# Editing a minibinder against a Roadblock/LAMTOR2 domain protein

The starting design was a 64-residue minibinder that lay against its target with a strand and a helix. The target was a Roadblock/LAMTOR2 domain-containing protein from Myxococcia, possibly just one domain of it.

Target sequence: MGFQEKLKHLVERIEGGVACVLMGSDGIPIDSYKAPNAHSNFDPITFGIENTGLFHQLRQISSQTQFGEPTEFVIHSEDQIAIFRFLTDEYFLLLSLTSDGNTGKGKYYLRSTAAGLEQDLFS

Starting design: MKSYILEITGPFKSFEDAYEYYKYVKESLEKEDPNTKVDLISIEPEIEDGEELITITQEVENNN

Computed backbone of the complex, before any changes:
């Protein structure tokens, strides 16, 4: 199963799934999927790039403090839910859900998809 | 004023370490933008695939 097929499978299994992006940690997108019912002007690549800054800030804090190495971040905003999950030092997944989307399923399926993608990225 | 909830989940050695991580996140975000305020909501245990994790939940407000 290719990258986009895995991202599609992930997004379509989740109530409220909008899009998912596989990103390099420097903001270079690798692949993405946007659900057919997502808003027409939603651009998953732009969404990923715009959120890379917060990701870098949180990773920098982790490297400086040694209090913990968080692996997952969830942002609940008025318009959407964004779930960030690290794959490796070089890659992360960003999953976008509607604001009423199923966050529990989002976290669960994102974790399993990340494990599969890590194997593909280093094989 | 805009606000959002930020959840941070990961392997923390203790609740004390998770609280210190929260404090560093708060300091970093408030220093970067003085119109930002970060308030702790909760620190709770979580199990992921048999591994004990901790989730920090906080509110981030931007008063721009």
């Amino acid at each position: 199963m290719g990258f986009q097929e895995k991202l599609k499978h992930l997004v379509e299994r989740i109530e409220g799934g909008v899009a998912c992006v596989l990103m390099g940690s420097d903001g270079i997108p690798i692949d993405s999927y946007k659900a057919p019912n997502a808003h027409s002007n939603f651009d998953p690549i732009t969404f990923g790039i715009e959120n890379t800054g917060l990701f870098h800030q949180l990773r920098q804090i982790s490297s400086q403090t040694q209090f913990g190495e968080p692996t997952e971040f969830v942002i609940h905003s008025e318009d959407q839910i964004a779930i960030f999950r690290f794959l490796t030092d070089e890659y992360f997944l960003l999953l976008s859900l509607t604001s009423d989307g199923n966050t529990g399923k989002g976290k669960y399926y994102l974790r399993s998809t990340a494990a599969g993608l890590e194997q593909d990225l280093f094989s | 004023m805009k606000s959002y909830i930020l959840e941070i989940t990961g392997p923390f050695k203790s609740f004390e370490d998770a609280y210190e991580y929260y404090k560093y996140v708060k300091e970093s975000l408030e220093k970067e933008d003085p119109n930002t305020k970060v308030d702790l909501i909760s620190i709770e245990p979580e199990i992921e695939d048999g591994e004990e994790l901790i989730t920090i939940t906080q509110e981030v407000e931007n008063n721009n």

All structures and binding outcomes here were computed, and none was measured in an experiment.

The binder's first strand paired with the target strand running from Glu69 to Ser77, through backbone hydrogen bonds at binder Ile5, Glu7, Thr9 and Pro11. The binder's first helix covered a target helix bearing Gln57, Leu58, Ile61, Ser62 and Thr65, along with Phe67 in the following loop. Binder Glu7 and Glu48 formed salt bridges with target Lys107 and Arg111, respectively. Each round made a single edit to the running best.

## Round 1: I8V

Binder Ile8, on the first strand, packed against target Pro70 and Phe73. Shortening it to valine was predicted to be neutral, so the starting design stayed. Val8 kept both contacts, and binder Tyr24 picked up target Ile61. Valine is also a branched, hydrophobic strand former, which probably made it an adequate substitute.

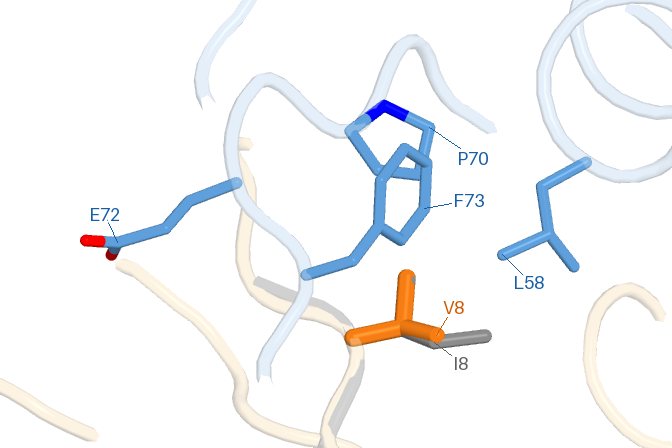
I8V beside target Leu58, Pro70, Glu72 and Phe73, with the old side chain in gray, the new one in orange and target residues in blue. Dashes in these pictures mark polar contacts in a single prediction; some don't hold up in repeat predictions, and the text doesn't count them.

## Round 2: Y24H

On the binder's first helix, Tyr24 rested against target Thr65 and Phe67. Histidine in its place was favored by the calculation, and Y24H entered the running best.

His24 kept both partners and added target Ile61. Binder Leu6 gained target Phe73, while three packing contacts lapsed: binder Glu7 with target Val74, Ile8 with Phe73, and Ser28 with Ile61. A smaller ring that still carried polar atoms may have fitted this partly polar patch better.

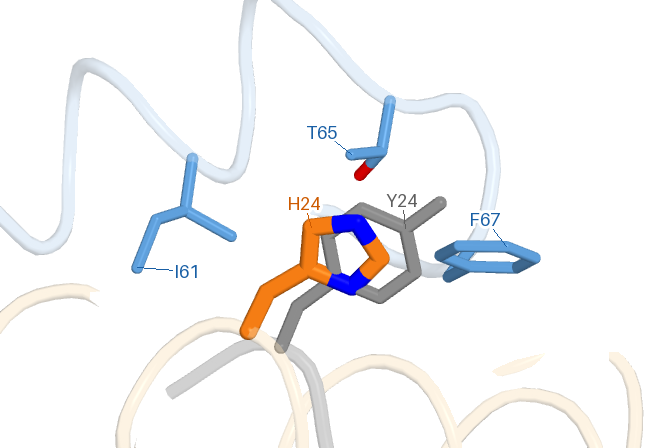
Y24H with target Ile61, Thr65 and Phe67.

## Round 3: I8S

Binder Ile8, now lying against target Leu58 and Pro70, was changed to serine. The predicted loss was large, and the variant could not be docked with confidence. Given that valine was tolerated, the position likely needed some hydrophobic bulk, which serine's small, polar side chain could not supply.

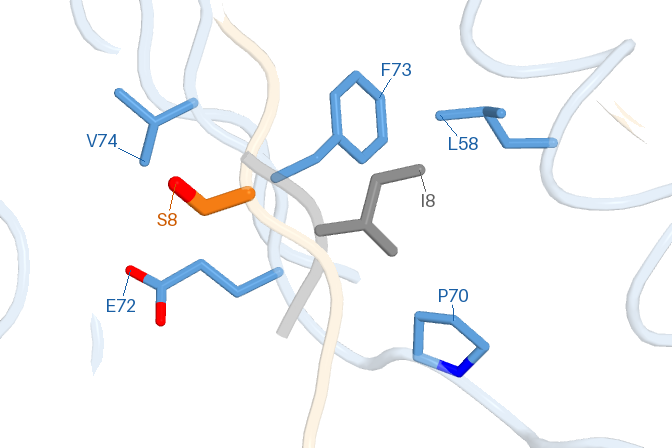
I8S among target Leu58, Pro70, Glu72, Phe73 and Val74.

## Round 4: D49L

In the running best, binder loop residue Asp49 formed a salt bridge with target Arg111. Replacing it with leucine was predicted to be strongly deleterious, and no reliable binding mode emerged. The edit probably cost a useful charge pair while putting a greasy group beside the arginine.

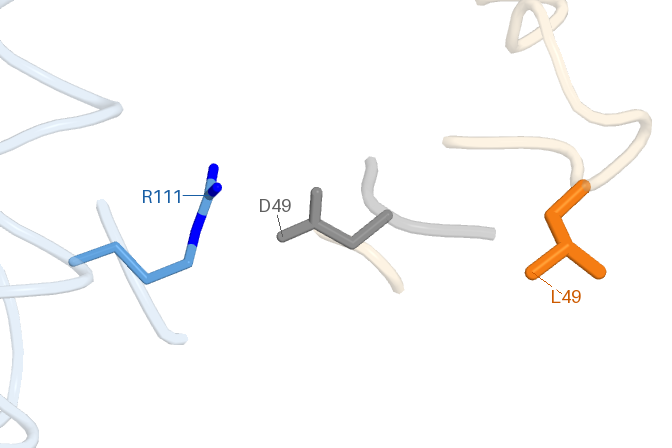
D49L next to target Arg111.

## Round 5: L29E

Leu29, in the binder's first helix, only grazed target Leu54 and Gln57. Glutamate here was expected to hurt badly, leaving the binder's placement uncertain. Such slight contacts did not explain the result. The leucine may have supported the binder's own core, where a charge would be costly.

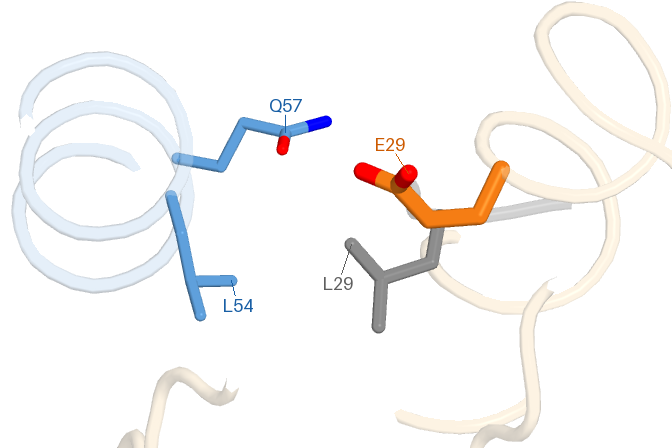
L29E near target Leu54 and Gln57.

## Round 6: H24L

Binder His24 sat against target Ile61, Thr65 and Phe67 and was exchanged for leucine. The calculation strongly disfavored the edit and gave no dependable arrangement of the complex. Leucine lacks both the flat ring and the polar atoms shared by histidine and tyrosine, and either could have mattered.

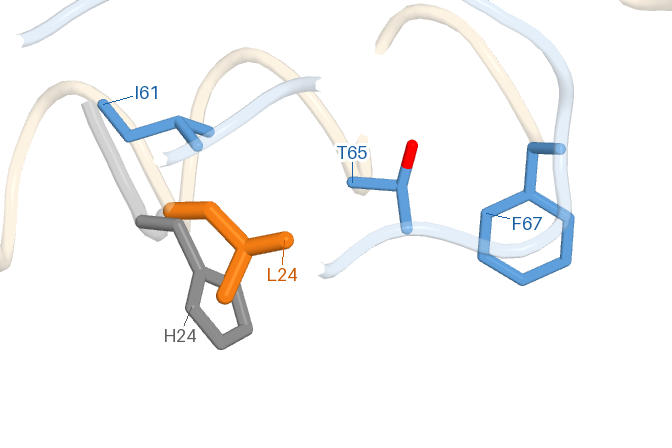
H24L with target Ile61, Thr65 and Phe67.

## Round 7: E7L

Glu7, on the binder's first strand, made a backbone hydrogen bond with target Val74, packed against His76 and paired its charge with Lys107. With leucine there, the design was expected to be a much weaker binder, and its position on the target was unresolved. Leucine has the same backbone groups, so the lost carboxylate was the likelier cause.

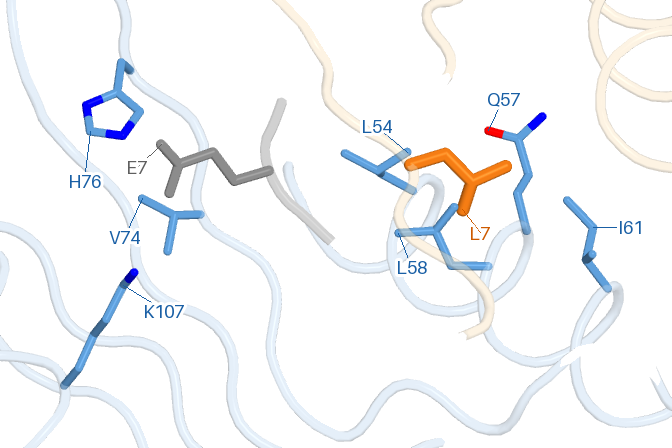
E7L with surrounding target residues, including Val74, His76 and Lys107.

## Round 8: Y21D

Binder Tyr21 reached from the first helix to target Ile61, Ser62 and Pro70, hydrogen bonding to Ser62 and the backbone of Leu58. Aspartate brought a large predicted loss, with no trustworthy model of the bound state. It was probably too short to fill the space, and its charge ill suited to the nonpolar neighbors.

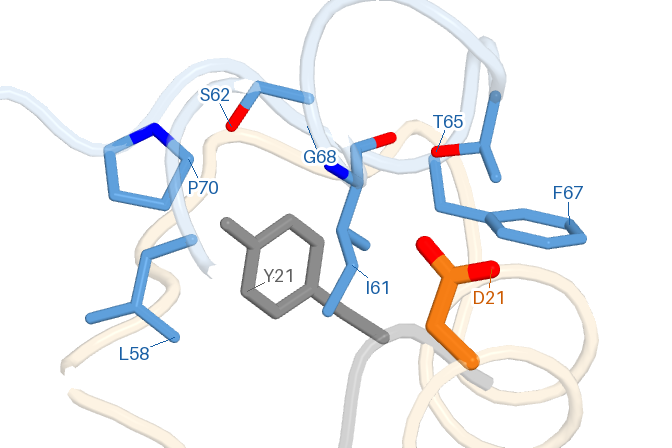
Y21D amid target residues including Leu58, Ile61, Ser62 and Pro70.

## Round 9: N35G

Asn35, in a binder loop, had no lasting contact with the target. Changing it to glycine was expected to hurt considerably.

Gly35 also stayed clear of the target, but packing shifted elsewhere. Binder Glu7 and Ile8 regained target Val74 and Phe73, while binder Leu6, Phe12 and His24 lost target Phe73, Gly68 and Phe67, respectively. No direct contact explained the outcome, though a more flexible loop might have unsettled the fold.

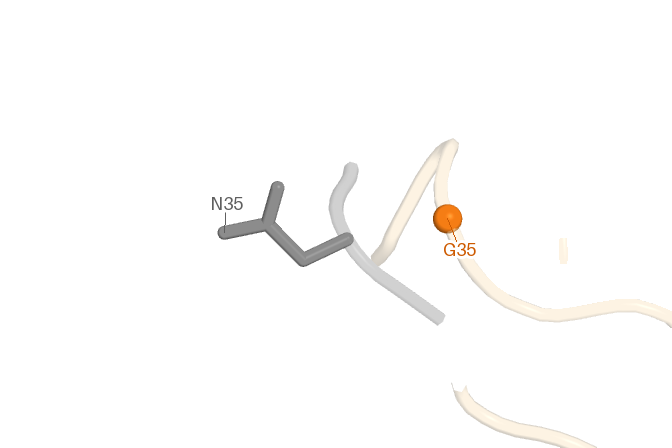
N35G, with no target residue close enough to be drawn.

## Round 10: E32D

Glu32, on the binder's first helix, just brushed target Gln57. Aspartate was predicted to make no real difference and was not kept. It touched Gln57 just as lightly, suggesting that the length of the acid mattered little at this margin.

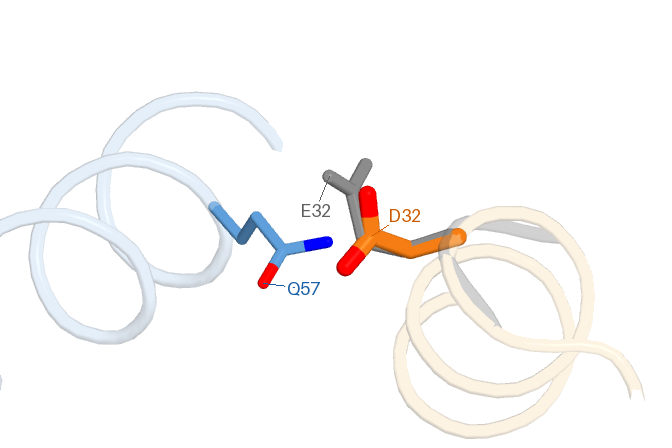
E32D beside target Gln57.

## Round 11: H24F

Phenylalanine replaced binder His24, the ring lying against target Ile61, Thr65 and Phe67. This was predicted to be highly deleterious.

Phe24 touched the same residues, so the contacts offered no explanation. Across the variants, however, histidine and tyrosine fared much better than leucine and phenylalanine. That pattern suggested a need for a polar group, since an aromatic ring alone was not enough.

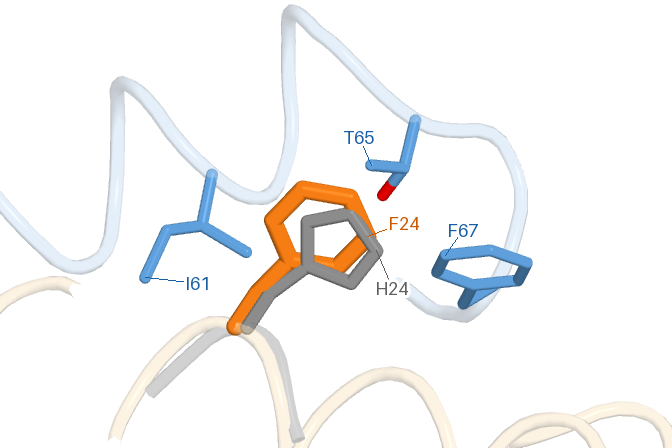
H24F with target Ile61, Thr65 and Phe67.

## Round 12: Y21L

Binder Tyr21, which packed among target Ile61, Ser62 and Pro70 and hydrogen bonded to Leu58 and Ser62, became leucine. The edit was heavily disfavored by the calculation, which found no convincing way to seat the binder. Neither a short acid nor a medium hydrophobe had replaced tyrosine, pointing to its combination of reach, ring and hydroxyl.

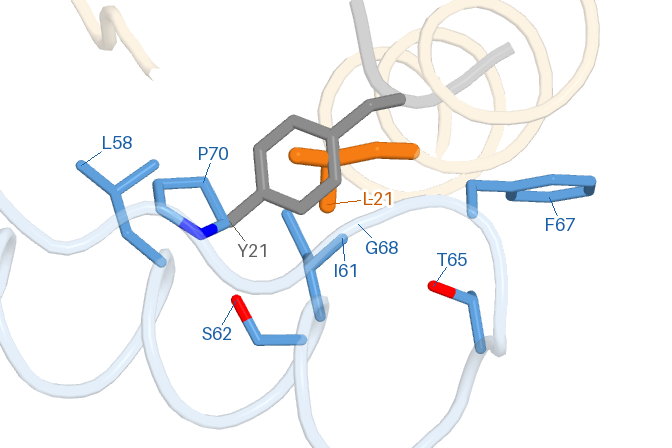
Y21L amid target residues including Leu58, Ile61, Ser62 and Pro70.

## Round 13: P11R

At the end of the binder's first strand, Pro11 by now made only glancing contact with target Gly68, Glu69 and Thr71. Arginine produced a predicted gain, and P11R joined Y24H in the running best.

Arg11 formed a backbone hydrogen bond with target Glu69, while binder Ile8 lost target Pro70. Positive charge near the acidic Glu69 may have helped, although this model showed no salt bridge between them.

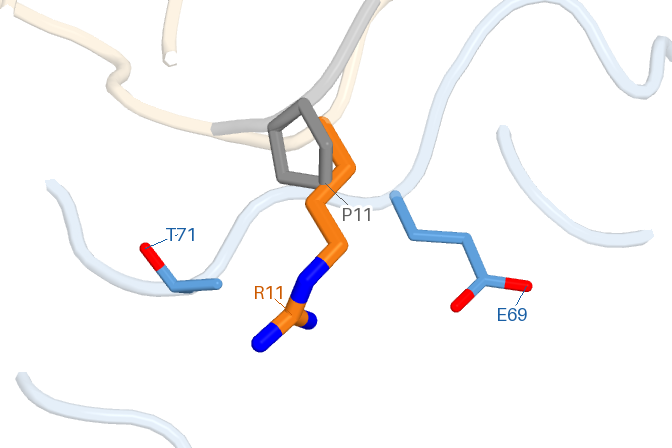
P11R beside target Glu69 and Thr71.

## Round 14: E7Q

Binder Glu7 still bonded to the backbone of target Val74, lay against His76 and formed a salt bridge with Lys107. Glutamine, similar in shape but uncharged, was expected to give a far weaker binder.

Gln7 kept the backbone bond and packing and added a hydrogen bond to target His76, but the Lys107 bridge was gone. Binder Ile8 gained target Phe73, and binder Arg11 bridged to target Glu69. Binder Tyr21 lost its bond to target Ser62, and binder Glu48 lost a bridge to target Arg85. Taken with E7L, this implicated the negative charge at position 7.

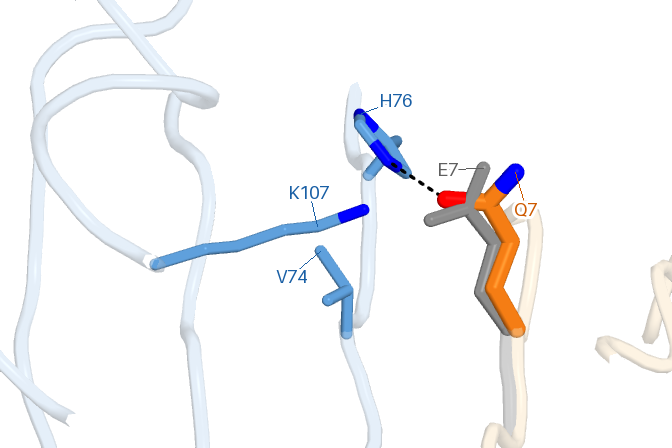
E7Q with target Val74, His76 and Lys107.

## Round 15: Y4E

Tyr4, early in the binder's first strand, packed against target Ile75 and Ser77. Glutamate was predicted to be neutral, leaving the running best unchanged. Glu4 kept both contacts and hydrogen bonded to Ser77, while binder Tyr21 gained packing with target Leu58 and lost its Ser62 bond. This end of the strand apparently did not require a ring.

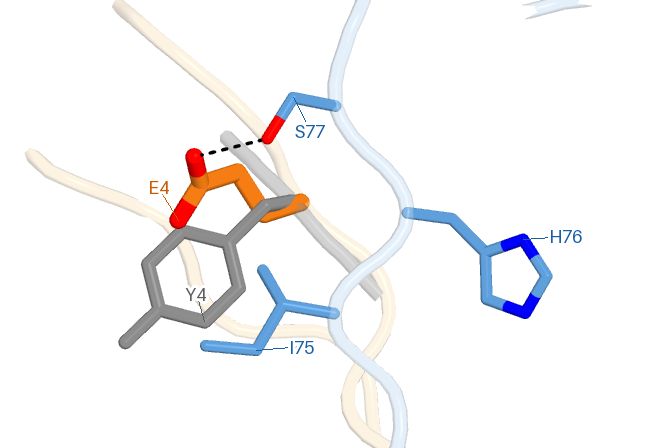
Y4E alongside target Ile75, His76 and Ser77.

## Round 16: E20M

Binder Glu20, in the first helix, leaned on target Phe67. Methionine was expected neither to help nor to hurt, and was not carried forward. It held the same contact, which probably relied on the carbon chain that both residues offer.

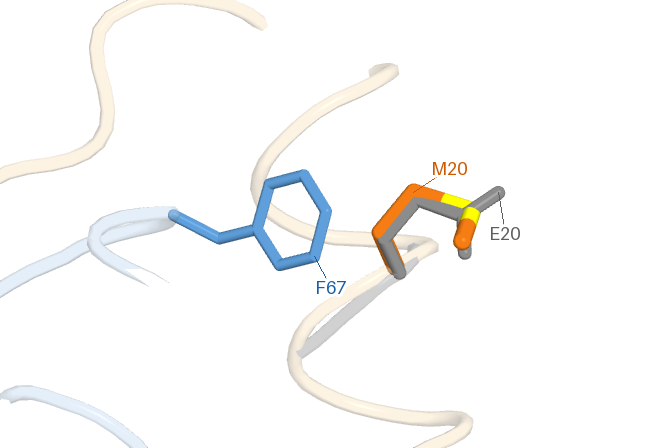
E20M next to target Phe67.

## Round 17: S28A

Ser28, on the binder's first helix, hydrogen bonded to target Gln57. Trimming it to alanine gave no appreciable predicted gain or loss, and serine stayed.

Ala28 only skimmed target Gln57 and Ile61. Binder Tyr21 also lost its bond to target Ser62, and binder Glu48 its bridge to target Arg85. These polar contacts seemed dispensable, though alanine's preference for helices may have offset their loss.

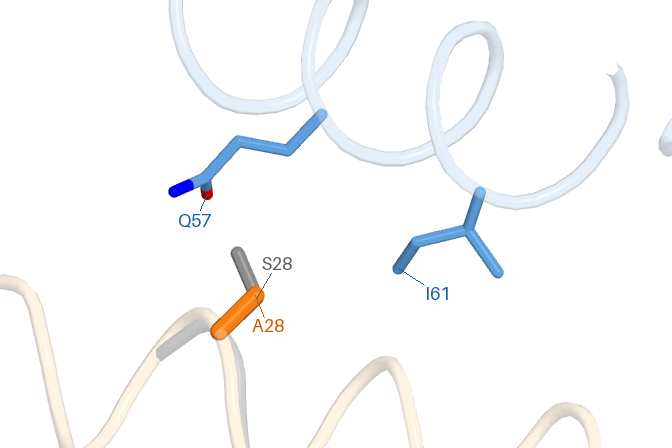
S28A near target Gln57 and Ile61.

## Round 18: R11Q

Binder Arg11, whose backbone bonded to target Glu69, was changed to glutamine. A large predicted loss followed, and the complex could not be modelled with confidence. Glutamine can make the same backbone bonds, so simply removing proline was unlikely to explain arginine's advantage. Its charge or length probably mattered, though why proline was tolerated remained unclear.

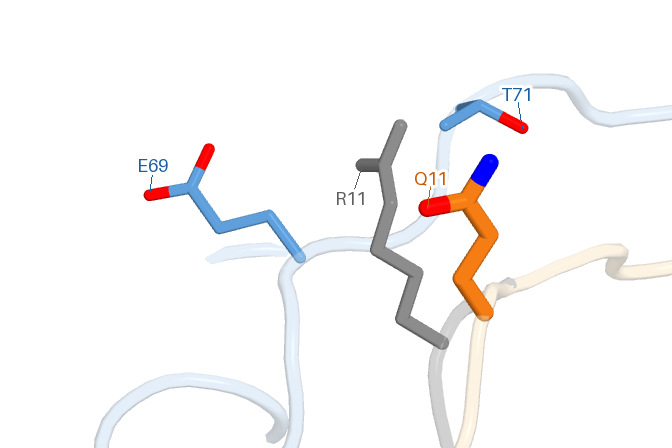
R11Q beside target Glu69 and Thr71.

## The final design

The overall best carried Y24H and P11R. It was expected to be a much stronger binder than the starting design, and its interface was modelled with confidence.

Final design: MKSYILEITGRFKSFEDAYEYYKHVKESLEKEDPNTKVDLISIEPEIEDGEELITITQEVENNN

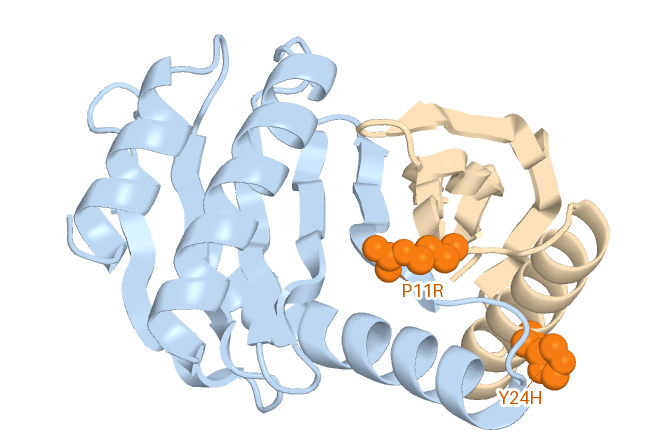
The whole final complex, with the target in pale blue, the binder in pale orange and side chains that differ from the start as orange spheres.

## What this target wants from a binder

The predictions favored a strand paired with the target's Glu69 to His76 stretch, through binder positions 5, 7, 9 and 11. Along it, they preferred glutamate at 7 facing target Lys107, a branched hydrophobe at 8 near target Leu58, and arginine at 11 beside target Glu69. Further along the binder, they favored keeping Asp49 opposite target Arg111, which binder Glu48 also engaged.

On the binder's helix, they favored tyrosine at 21, reaching target Leu58, Ile61, Ser62 and Pro70. At 24 they preferred a polar ring, histidine above tyrosine, against target Ile61, Thr65 and Phe67. Binder positions 4, 20, 28 and 32 each tolerated the one substitution tried.

The calculations argued against neutralizing binder positions 7, 11 or 49, putting serine at 8, shrinking Tyr21, or making 24 purely hydrophobic. They also disfavored glutamate at 29 and glycine at 35, so even residues with little or no target contact needed care.